The surface this nanobody covers on bacterial small ribosomal subunit protein uS10 consists of one face of a helix, the strands beside it and some nearby loops. All structures and outcomes here are computed predictions, not measurements.

Target sequence: MAGQKIRIRLKSYDHEVIDQSAKKIVETVTNAGATVVGPVPLPTEKNVFCVIRSPHKYKDSREHFEMRTHKRLIDIVDSDPEGRGLPDAH

Starting nanobody: QVQLQESGGGLVQPGGSLRLSCAASGDISRFNLMGWYRQSPGKQRELVATIFSNGSTLHVYSVKGRFTISRENAKNAWYLQMNSLKPEDTGVYYCHALPETARDSWGQGTQVTVSS

Here is the predicted structure of the unmutated complex.
């Protein structure tokens, strides 16, 4: 059991992009000869932003925006004793 | 859309070295991954190396120990250091990125020729 485990967290404001991103990462990692576990969906993060468009200090001209951050977890499991950058270099 | 531009390709003798650079129009600290692919004449484009957002790297076996991917977030760039080059490394090298908020992007390619 001499493998390395690398954990990657994907983020995107667009769930279609994150799913396509996860697929691309799986292809990339598989082409590098590693084994992939996932992608596993993680809880979506929601942020509400208020943008002030006027130099006035009051509420006039304020706009509210909602951003949802979708997340996926991917584990890369491989044994690679040499020639590879390691995430634990710290 | 993120735009990518490769540089650093050229003609080199076997055993030589080249360093490829990819400059991005976006903030690469916000990319899920960045990488390099290559395409030899008559073959399909294939993965060479990838660097993930957390700094982890993967290289295909054919380049392990010879090629090293790296990045500079402050310059919005990543690199492929290619050492001990062989004629079979000849091809067009493409940089590739997967931003968090956009579809993946490709550069236009830079030619690397390894020949006596």
């Amino acid at each position: 059991m001499a493998g390395q485990k690398i954990r990657i967290r994907l983020k995107s404001y667009d769930h279609e992009v994150i799913d396509q991103s996860a697929k691309k990462i799986v292809e990339t990692v598989t082409n590098a000869g590693a084994t992939v576990v996932g992608p596993v969906p993680l809880p979506t993060e929601k942020n509400v932003f208020c943008v002030i468009r006027s130099p006035h200090k009051y509420k006039d001209s304020r706009e509210h925006f909602e951003m949802r951050t979708h997340k996926r977890l991917i584990d890369i499991v491989d044994s690679d004793p040499e020639g590879r950058g390691l995430p634990d270099a710290h | 859309q993120v735009q990518l531009q490769e540089s650093g390709g050229g003609l080199v003798q076997p055993g030589g070295s080249l360093r490829l650079s990819c400059a991005a129009s976006g903030d690469i600290s916000r990319f899920n991954l960045m990488g390099w692919y290559r395409q030899s004449p008559g073959k399909q484009r294939e993965l060479v190396a990838t660097i993930f957002s957390n700094g982890s790297t993967l290289h295909v076996y054919s380049v392990k120990g010879r090629f090293t991917i790296s990045r500079e977030n402050a310059k919005n760039a990543w690199y492929l250091q290619m050492n001990s080059l062989k004629p079979e490394d000849t091809g067009v090298y493409y940089c590739h990125a997967l931003p968090e908020t956009a579809r993946d992007s490709w550069g236009q390619g830079t030619q690397v020729t390894v020949s006596s």

Numbering runs sequentially along each chain, without an antibody scheme. Initially, binder Leu33, Phe52 and Leu58 cover nonpolar target side chains, while CDR3 Asp104 forms a salt bridge with target Lys24.

Step 1 mutates leucine 98 to glutamate, glutamate 100 to arginine and alanine 102 to valine, and the complex is predicted to be much less stable. Binder Leu98 lies against target Ser21, Lys24 and Ile25, and Glu100 meets target Lys11 and Ser12. The mutant cannot be placed reliably. Burying a charge at 98 could be responsible, but that mutation is not tested alone.

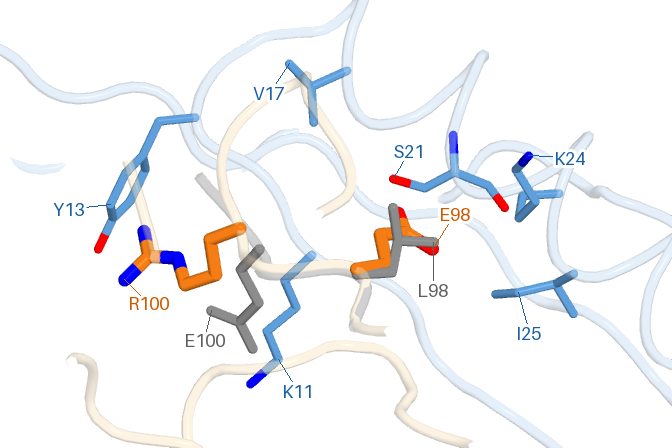
Leucine 98 to glutamate and glutamate 100 to arginine on the earlier pose, old side chains gray and new ones orange, with target residues including Lys11, Lys24 and Ile25 in blue. Each close-up shows one of several predicted models, with close polar atoms joined by dashes; the discussion ignores those that don't recur across predictions.

In step 2, threonine 57 to histidine with leucine 58 to glutamine is expected to give a looser binder than the start. Binder Thr57 has no lasting contact, whereas Leu58 covers target Val29 and Ala32. An amide plausibly suits that greasy patch poorly, though the mutant's pose is uncertain.

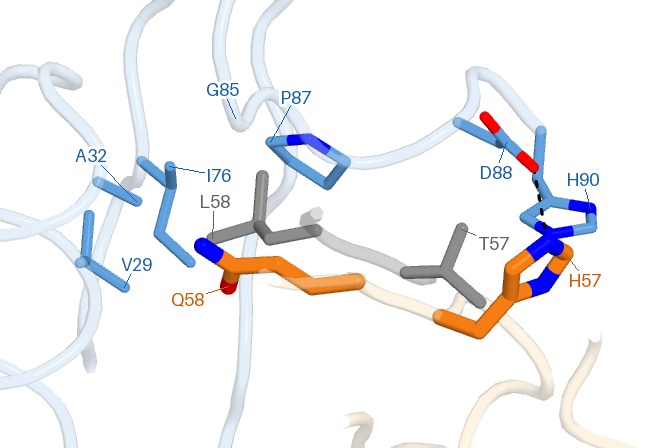
Leucine 58 to glutamine and threonine 57 to histidine, with target Val29, Ala32 and Ile76.

Step 3, glutamate 100 to leucine, is a large predicted improvement and is kept. Position 100 gives up target Lys11 and Ser12 and only grazes Val17 and Ser21. The binder shifts: its Tyr37 loses a hydrogen bond to target Thr28, while its Ala102 settles against target Gln20 and Ser21 and gains a backbone hydrogen bond to Lys24. The benefit may come from this reseating, since the leucine itself touches so little.

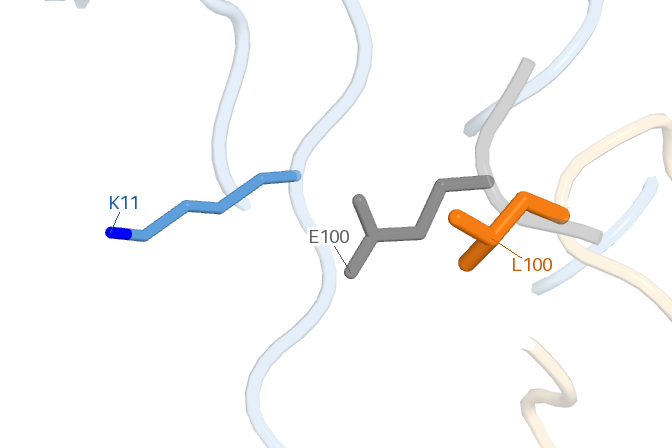
Glutamate 100 to leucine, with target Lys11.

Step 4 combines phenylalanine 52 to isoleucine, asparagine 54 to glutamine and leucine 58 to valine, leaving predicted binding much less tight. Binder Phe52 spans target Ile6, Ile8, Val29 and Ile76, Asn54 hydrogen-bonds to the target's Arg7 backbone, and Leu58 covers the helix end. No dependable pose remains. Smaller, beta-branched side chains may fit this surface badly.

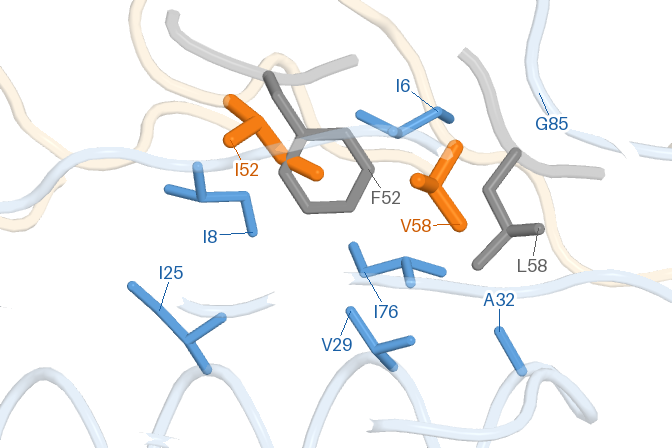
Phenylalanine 52 to isoleucine and leucine 58 to valine, with target Ile6, Ile8, Val29 and Ala32.

When step 5 models asparagine 32 to histidine, phenylalanine 52 to leucine and arginine 103 to glutamate, the complex is stabilized, and all three carry forward. Where Asn32 touched target Leu10, His32 hydrogen-bonds to target Ser21 and rests on Ile25. Leu52 retains target Ile6, Ile8 and Val29 but not Ile76, and Glu103 just reaches target Lys24. Binder Lys64 also gains a hydrogen bond to the target's Asp80 backbone, while Asn54 loses its own to Arg7. No single mutation can take the credit.

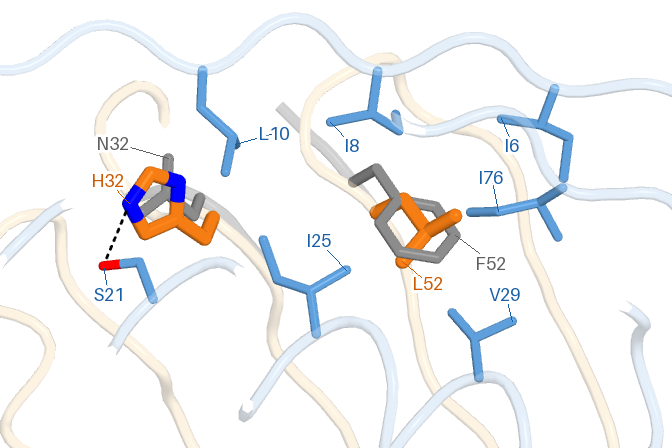
Phenylalanine 52 to leucine and asparagine 32 to histidine, with target Ile8, Ser21, Ile25 and Val29.

With step 6's threonine 50 to isoleucine, serine 53 to threonine and aspartate 104 to glutamine, computed association is strongly disfavored relative to the best design so far. Binder Thr50 sits on target Thr28, and Ser53 skims target Ile8. The mutant has no clear placement. Glutamine cannot keep the salt bridge to target Lys24, and added bulk at 50 might also hurt.

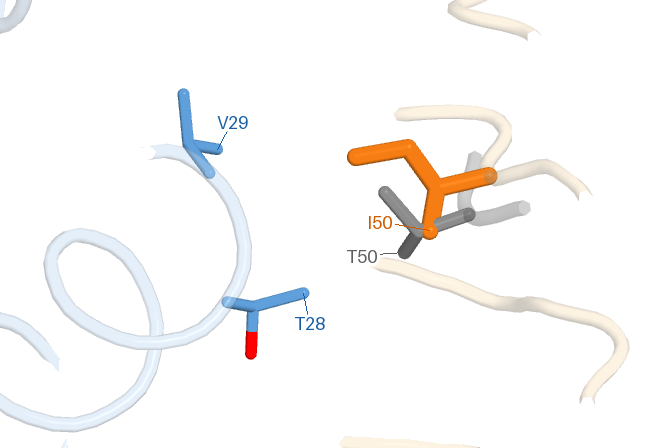
Threonine 50 to isoleucine, with target Thr28 and Val29.

If the binder acquires leucine 52 to isoleucine and alanine 102 to glutamate, as in step 7, the modeled complex is far less stable. Without a trustworthy pose, two explanations stay open. Isoleucine may have an awkward shape for target Ile6, Ile8 and Val29, or glutamate may crowd the helix where Ala102 fits closely.

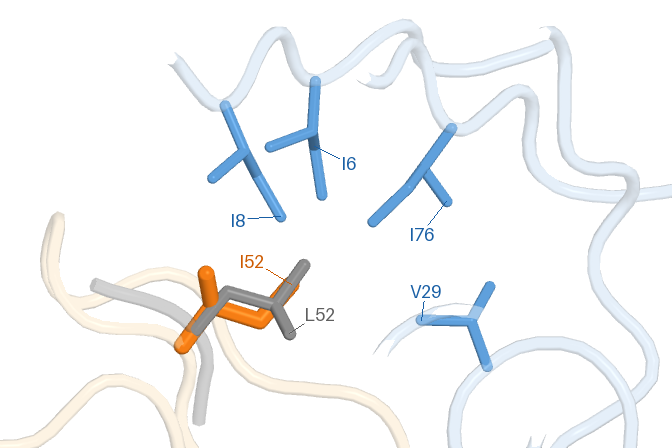
Leucine 52 to isoleucine, with target Ile6, Ile8, Val29 and Ile76.

Step 8, leucine 58 to alanine, makes a much looser predicted binder. Leu58 reaches target Val29, Ala32, Ala34 and Asp78, and the mutant finds no convincing pose. This single mutation points directly to the leucine's importance, presumably because a methyl group cannot cover the same patch.

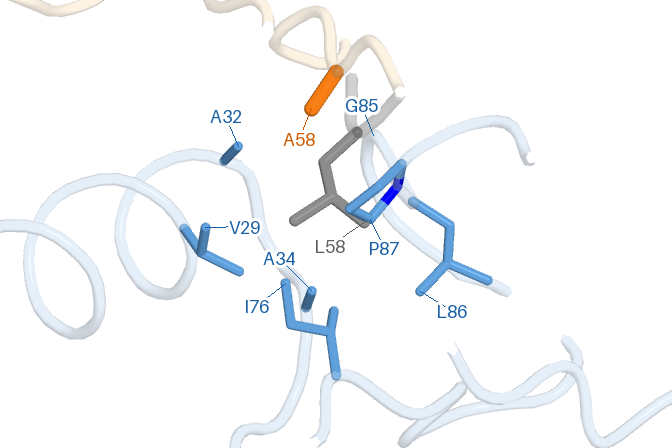
Leucine 58 to alanine, with target Val29, Ala32 and Ala34.

Step 9, leucine 52 to phenylalanine with leucine 100 to arginine, is a predicted regression. Phe52 regains target Ile76, and Arg100 stays peripheral. Binder Asn54 recovers its hydrogen bond, but Lys64 loses its own to target Asp80, and His32 loses packing against target Ser21. These mixed changes do not clearly explain the result.

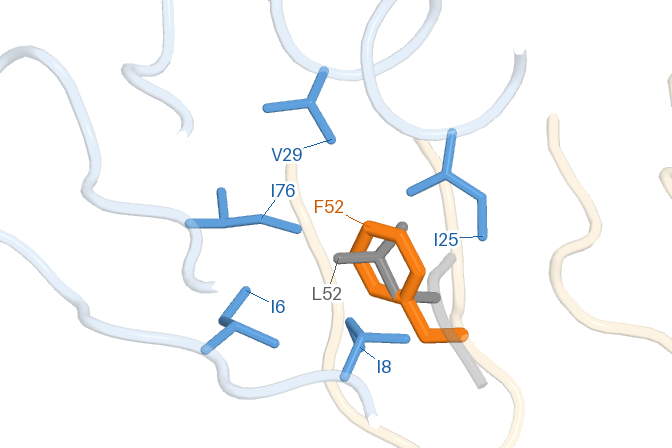
Leucine 52 to phenylalanine, with target Ile6, Ile8, Val29 and Ile76.

In step 10, leucine 100 to asparagine leaves predicted binding about as tight, and Leu100 stays. Both side chains merely brush target Val17 and Ser21, which suggests that this position does not need to be hydrophobic.

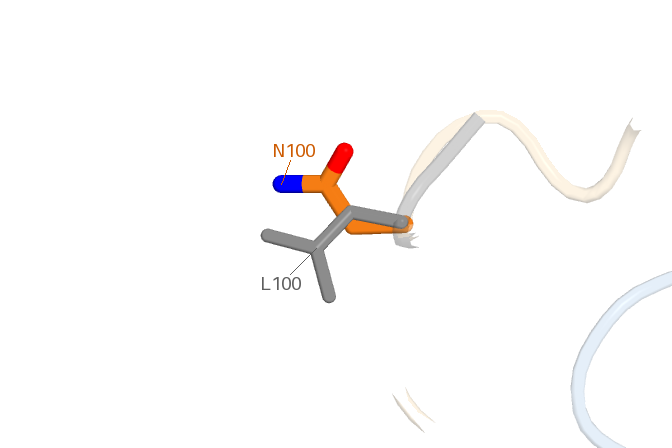
Leucine 100 to asparagine, with no target residue near enough to draw.

When step 11 models leucine 33 to aspartate and leucine 58 to tyrosine, the complex is greatly destabilized. Binder Leu33 lies on target Ile25 and Thr28, where a carboxylate would probably be costly to bury. Tyrosine may also be too large for Leu58's place by target Val29 and Ala32. There is no reliable pose to distinguish these causes.

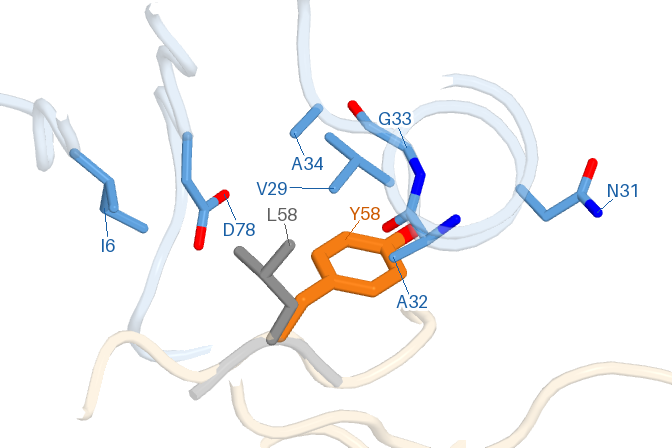
Leucine 58 to tyrosine, laid onto the earlier pose, with target Val29, Ala32, Ala34 and Asp78.

For step 12, leucine 52 to alanine, predicted association is heavily disfavored. Leu52 bridges the target's strand residues Ile6 and Ile8 and its helix residue Val29. Trimming it is enough to lose a well-defined pose, likely because that hydrophobic groove goes unfilled.

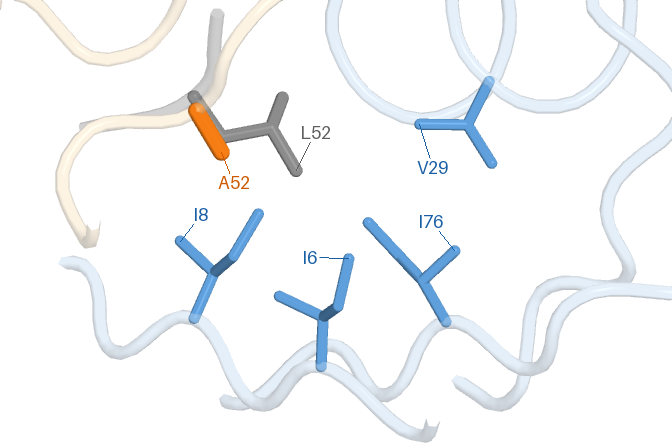
Leucine 52 to alanine, with target Ile6, Ile8, Val29 and Ile76.

Given histidine 32 to leucine and threonine 101 to serine in step 13, the complex is predicted to be about as stable as before, and neither is kept. Leu32 loses the hydrogen bond to target Ser21 and only skims Leu10, Ser21 and Ile25. Either residue at 101 hardly reaches target Val17. The His32 hydrogen bond therefore looks dispensable.

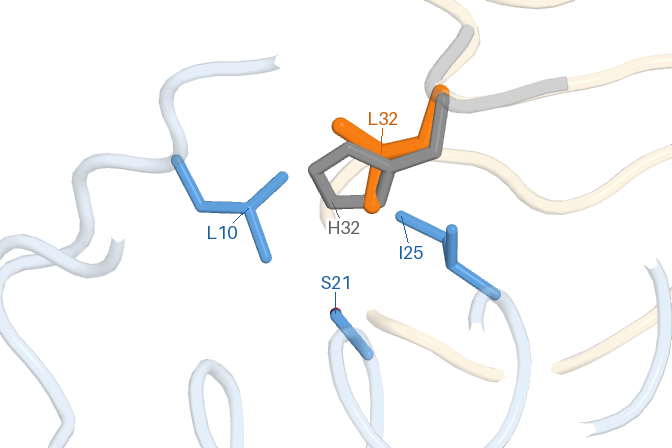
Histidine 32 to leucine, with target Leu10, Ser21 and Ile25.

Step 14, leucine 52 to tyrosine plus aspartate 104 to asparagine, is expected to make a far looser binder. Tyrosine would bring a hydroxyl among target Ile6, Ile8 and Val29, while asparagine removes the charge that pairs with target Lys24. Either could explain why no settled pose emerges.

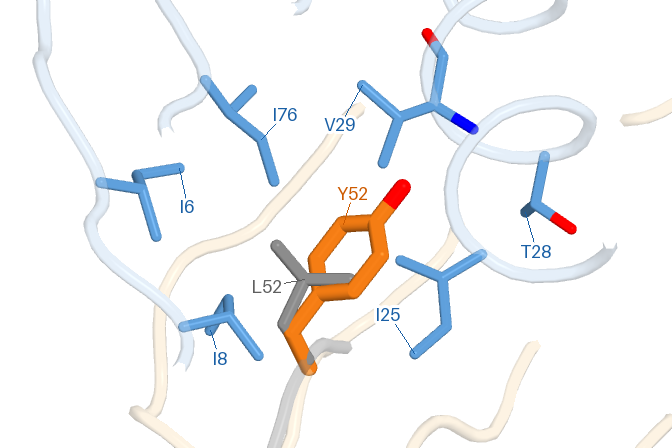
Leucine 52 to tyrosine, laid onto the earlier pose, with target Ile6, Ile8, Val29 and Ile76.

Step 15, leucine 98 to threonine and aspartate 104 to glutamate, is a large predicted regression. Glu104 keeps the salt bridge to target Lys24, but neither new side chain packs against that lysine as before. Binder Ala102 also loses its backbone hydrogen bond there, and His32 leaves target Ile25. Charge pairing alone is apparently not enough.

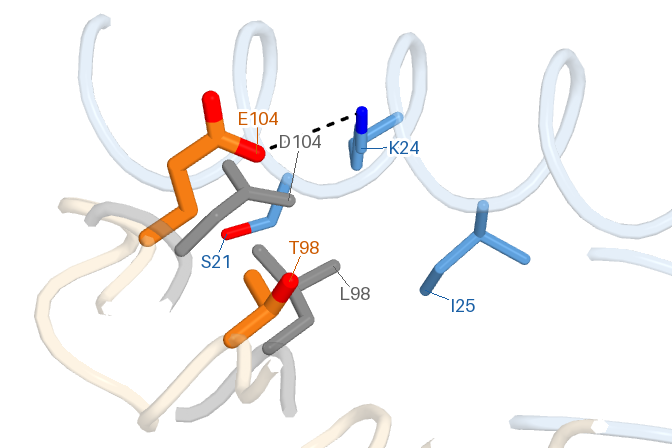
Leucine 98 to threonine and aspartate 104 to glutamate, with target Ser21, Lys24 and Ile25.

In step 16, serine 56 to glycine and leucine 100 to glutamate leave modeled binding roughly as tight, and neither is adopted. Gly56 loses most contact with target Ile6, but binder Leu58 now reaches it, and Thr57 gains a backbone hydrogen bond to target Gln4. Glu100 stays peripheral, without returning to target Lys11. The gain in step 3 thus seems to depend on the surrounding sequence.

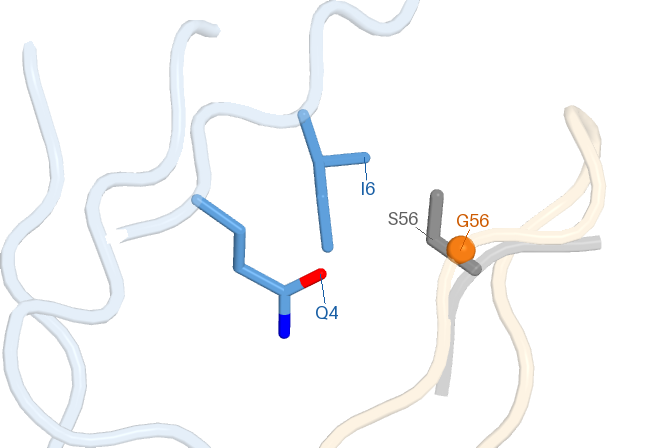
Serine 56 to glycine, with target Gln4 and Ile6.

When step 17 models methionine 34 to glutamate, leucine 52 to phenylalanine and serine 53 to alanine, the complex is destabilized. Binder position 34 has no lasting contact either way, Phe52 adds target Ile76, and Ala53 loses a faint touch on target Ile8. As in step 9, binder Lys64 leaves target Glu82. Both steps hint that leucine suits position 52 better, though neither isolates it.

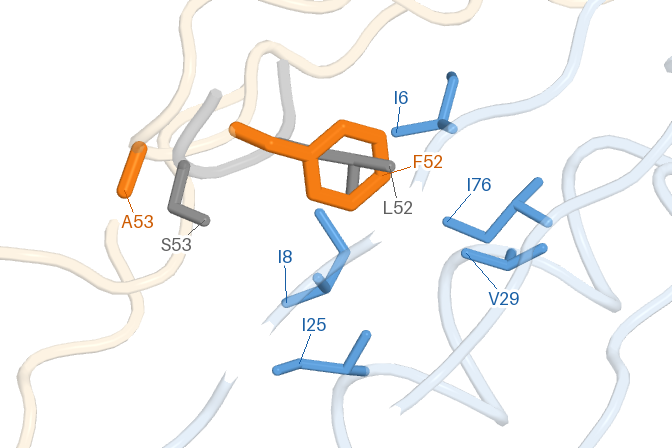
Leucine 52 to phenylalanine and serine 53 to alanine, with target Ile6, Ile8, Val29 and Ile76.

With step 18's methionine 34 to glutamate and proline 99 to leucine, predicted association is favored over the best design so far, and both are kept. Glu34 makes no persistent contact, and Leu99 adds only a glancing one with target Ser21, so contacts do not explain the gain. Removing proline might let CDR3 relax.

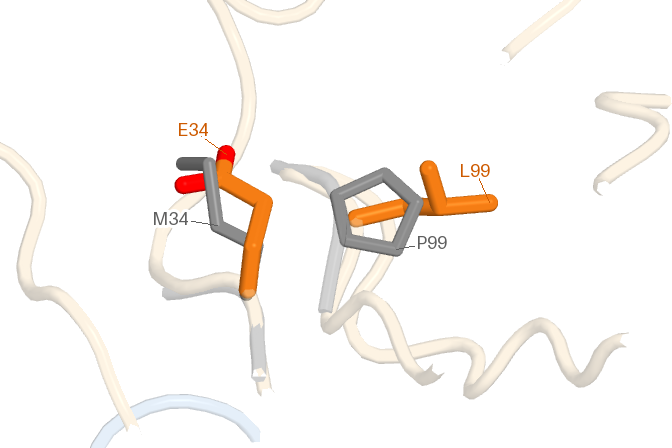
Proline 99 to leucine and methionine 34 to glutamate, with no target residue near enough to draw.

The best design overall comes from step 18 and is predicted to bind far better than the start. It carries His32, Glu34, Leu52, Leu99, Leu100 and Glu103.

Final sequence: QVQLQESGGGLVQPGGSLRLSCAASGDISRFHLEGWYRQSPGKQRELVATILSNGSTLHVYSVKGRFTISRENAKNAWYLQMNSLKPEDTGVYYCHALLLTAEDSWGQGTQVTVSS

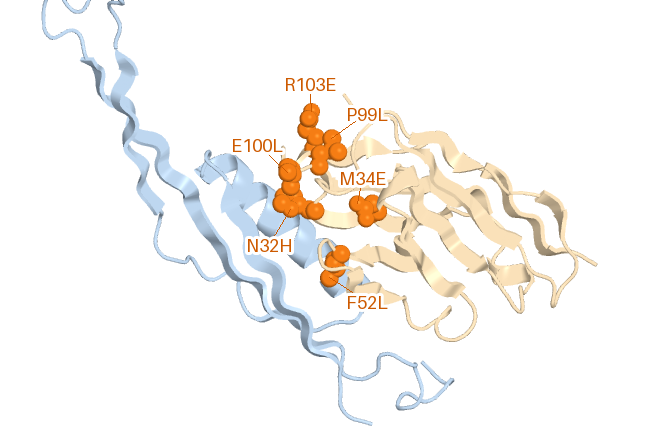
The whole final complex, with the target pale blue, the binder pale orange and side chains that differ from the start as orange spheres.

The predictions favor a binder with leucine at 52, over target Ile6, Ile8 and Val29, and leucine at 58, over target Val29, Ala32 and Ala34. Alanine at either position is very costly. With evidence only from combined mutations, they also favor Leu33 and Thr50 against the target helix, and Leu98, a small Ala102 and a negatively charged Asp104 around target Lys24. Binder positions 32, 56, 100 and 101 appear more forgiving. The changes to avoid are shrinking the two central leucines, putting polar or charged groups on the nonpolar patch, and disturbing the charge or close fit around target Lys24.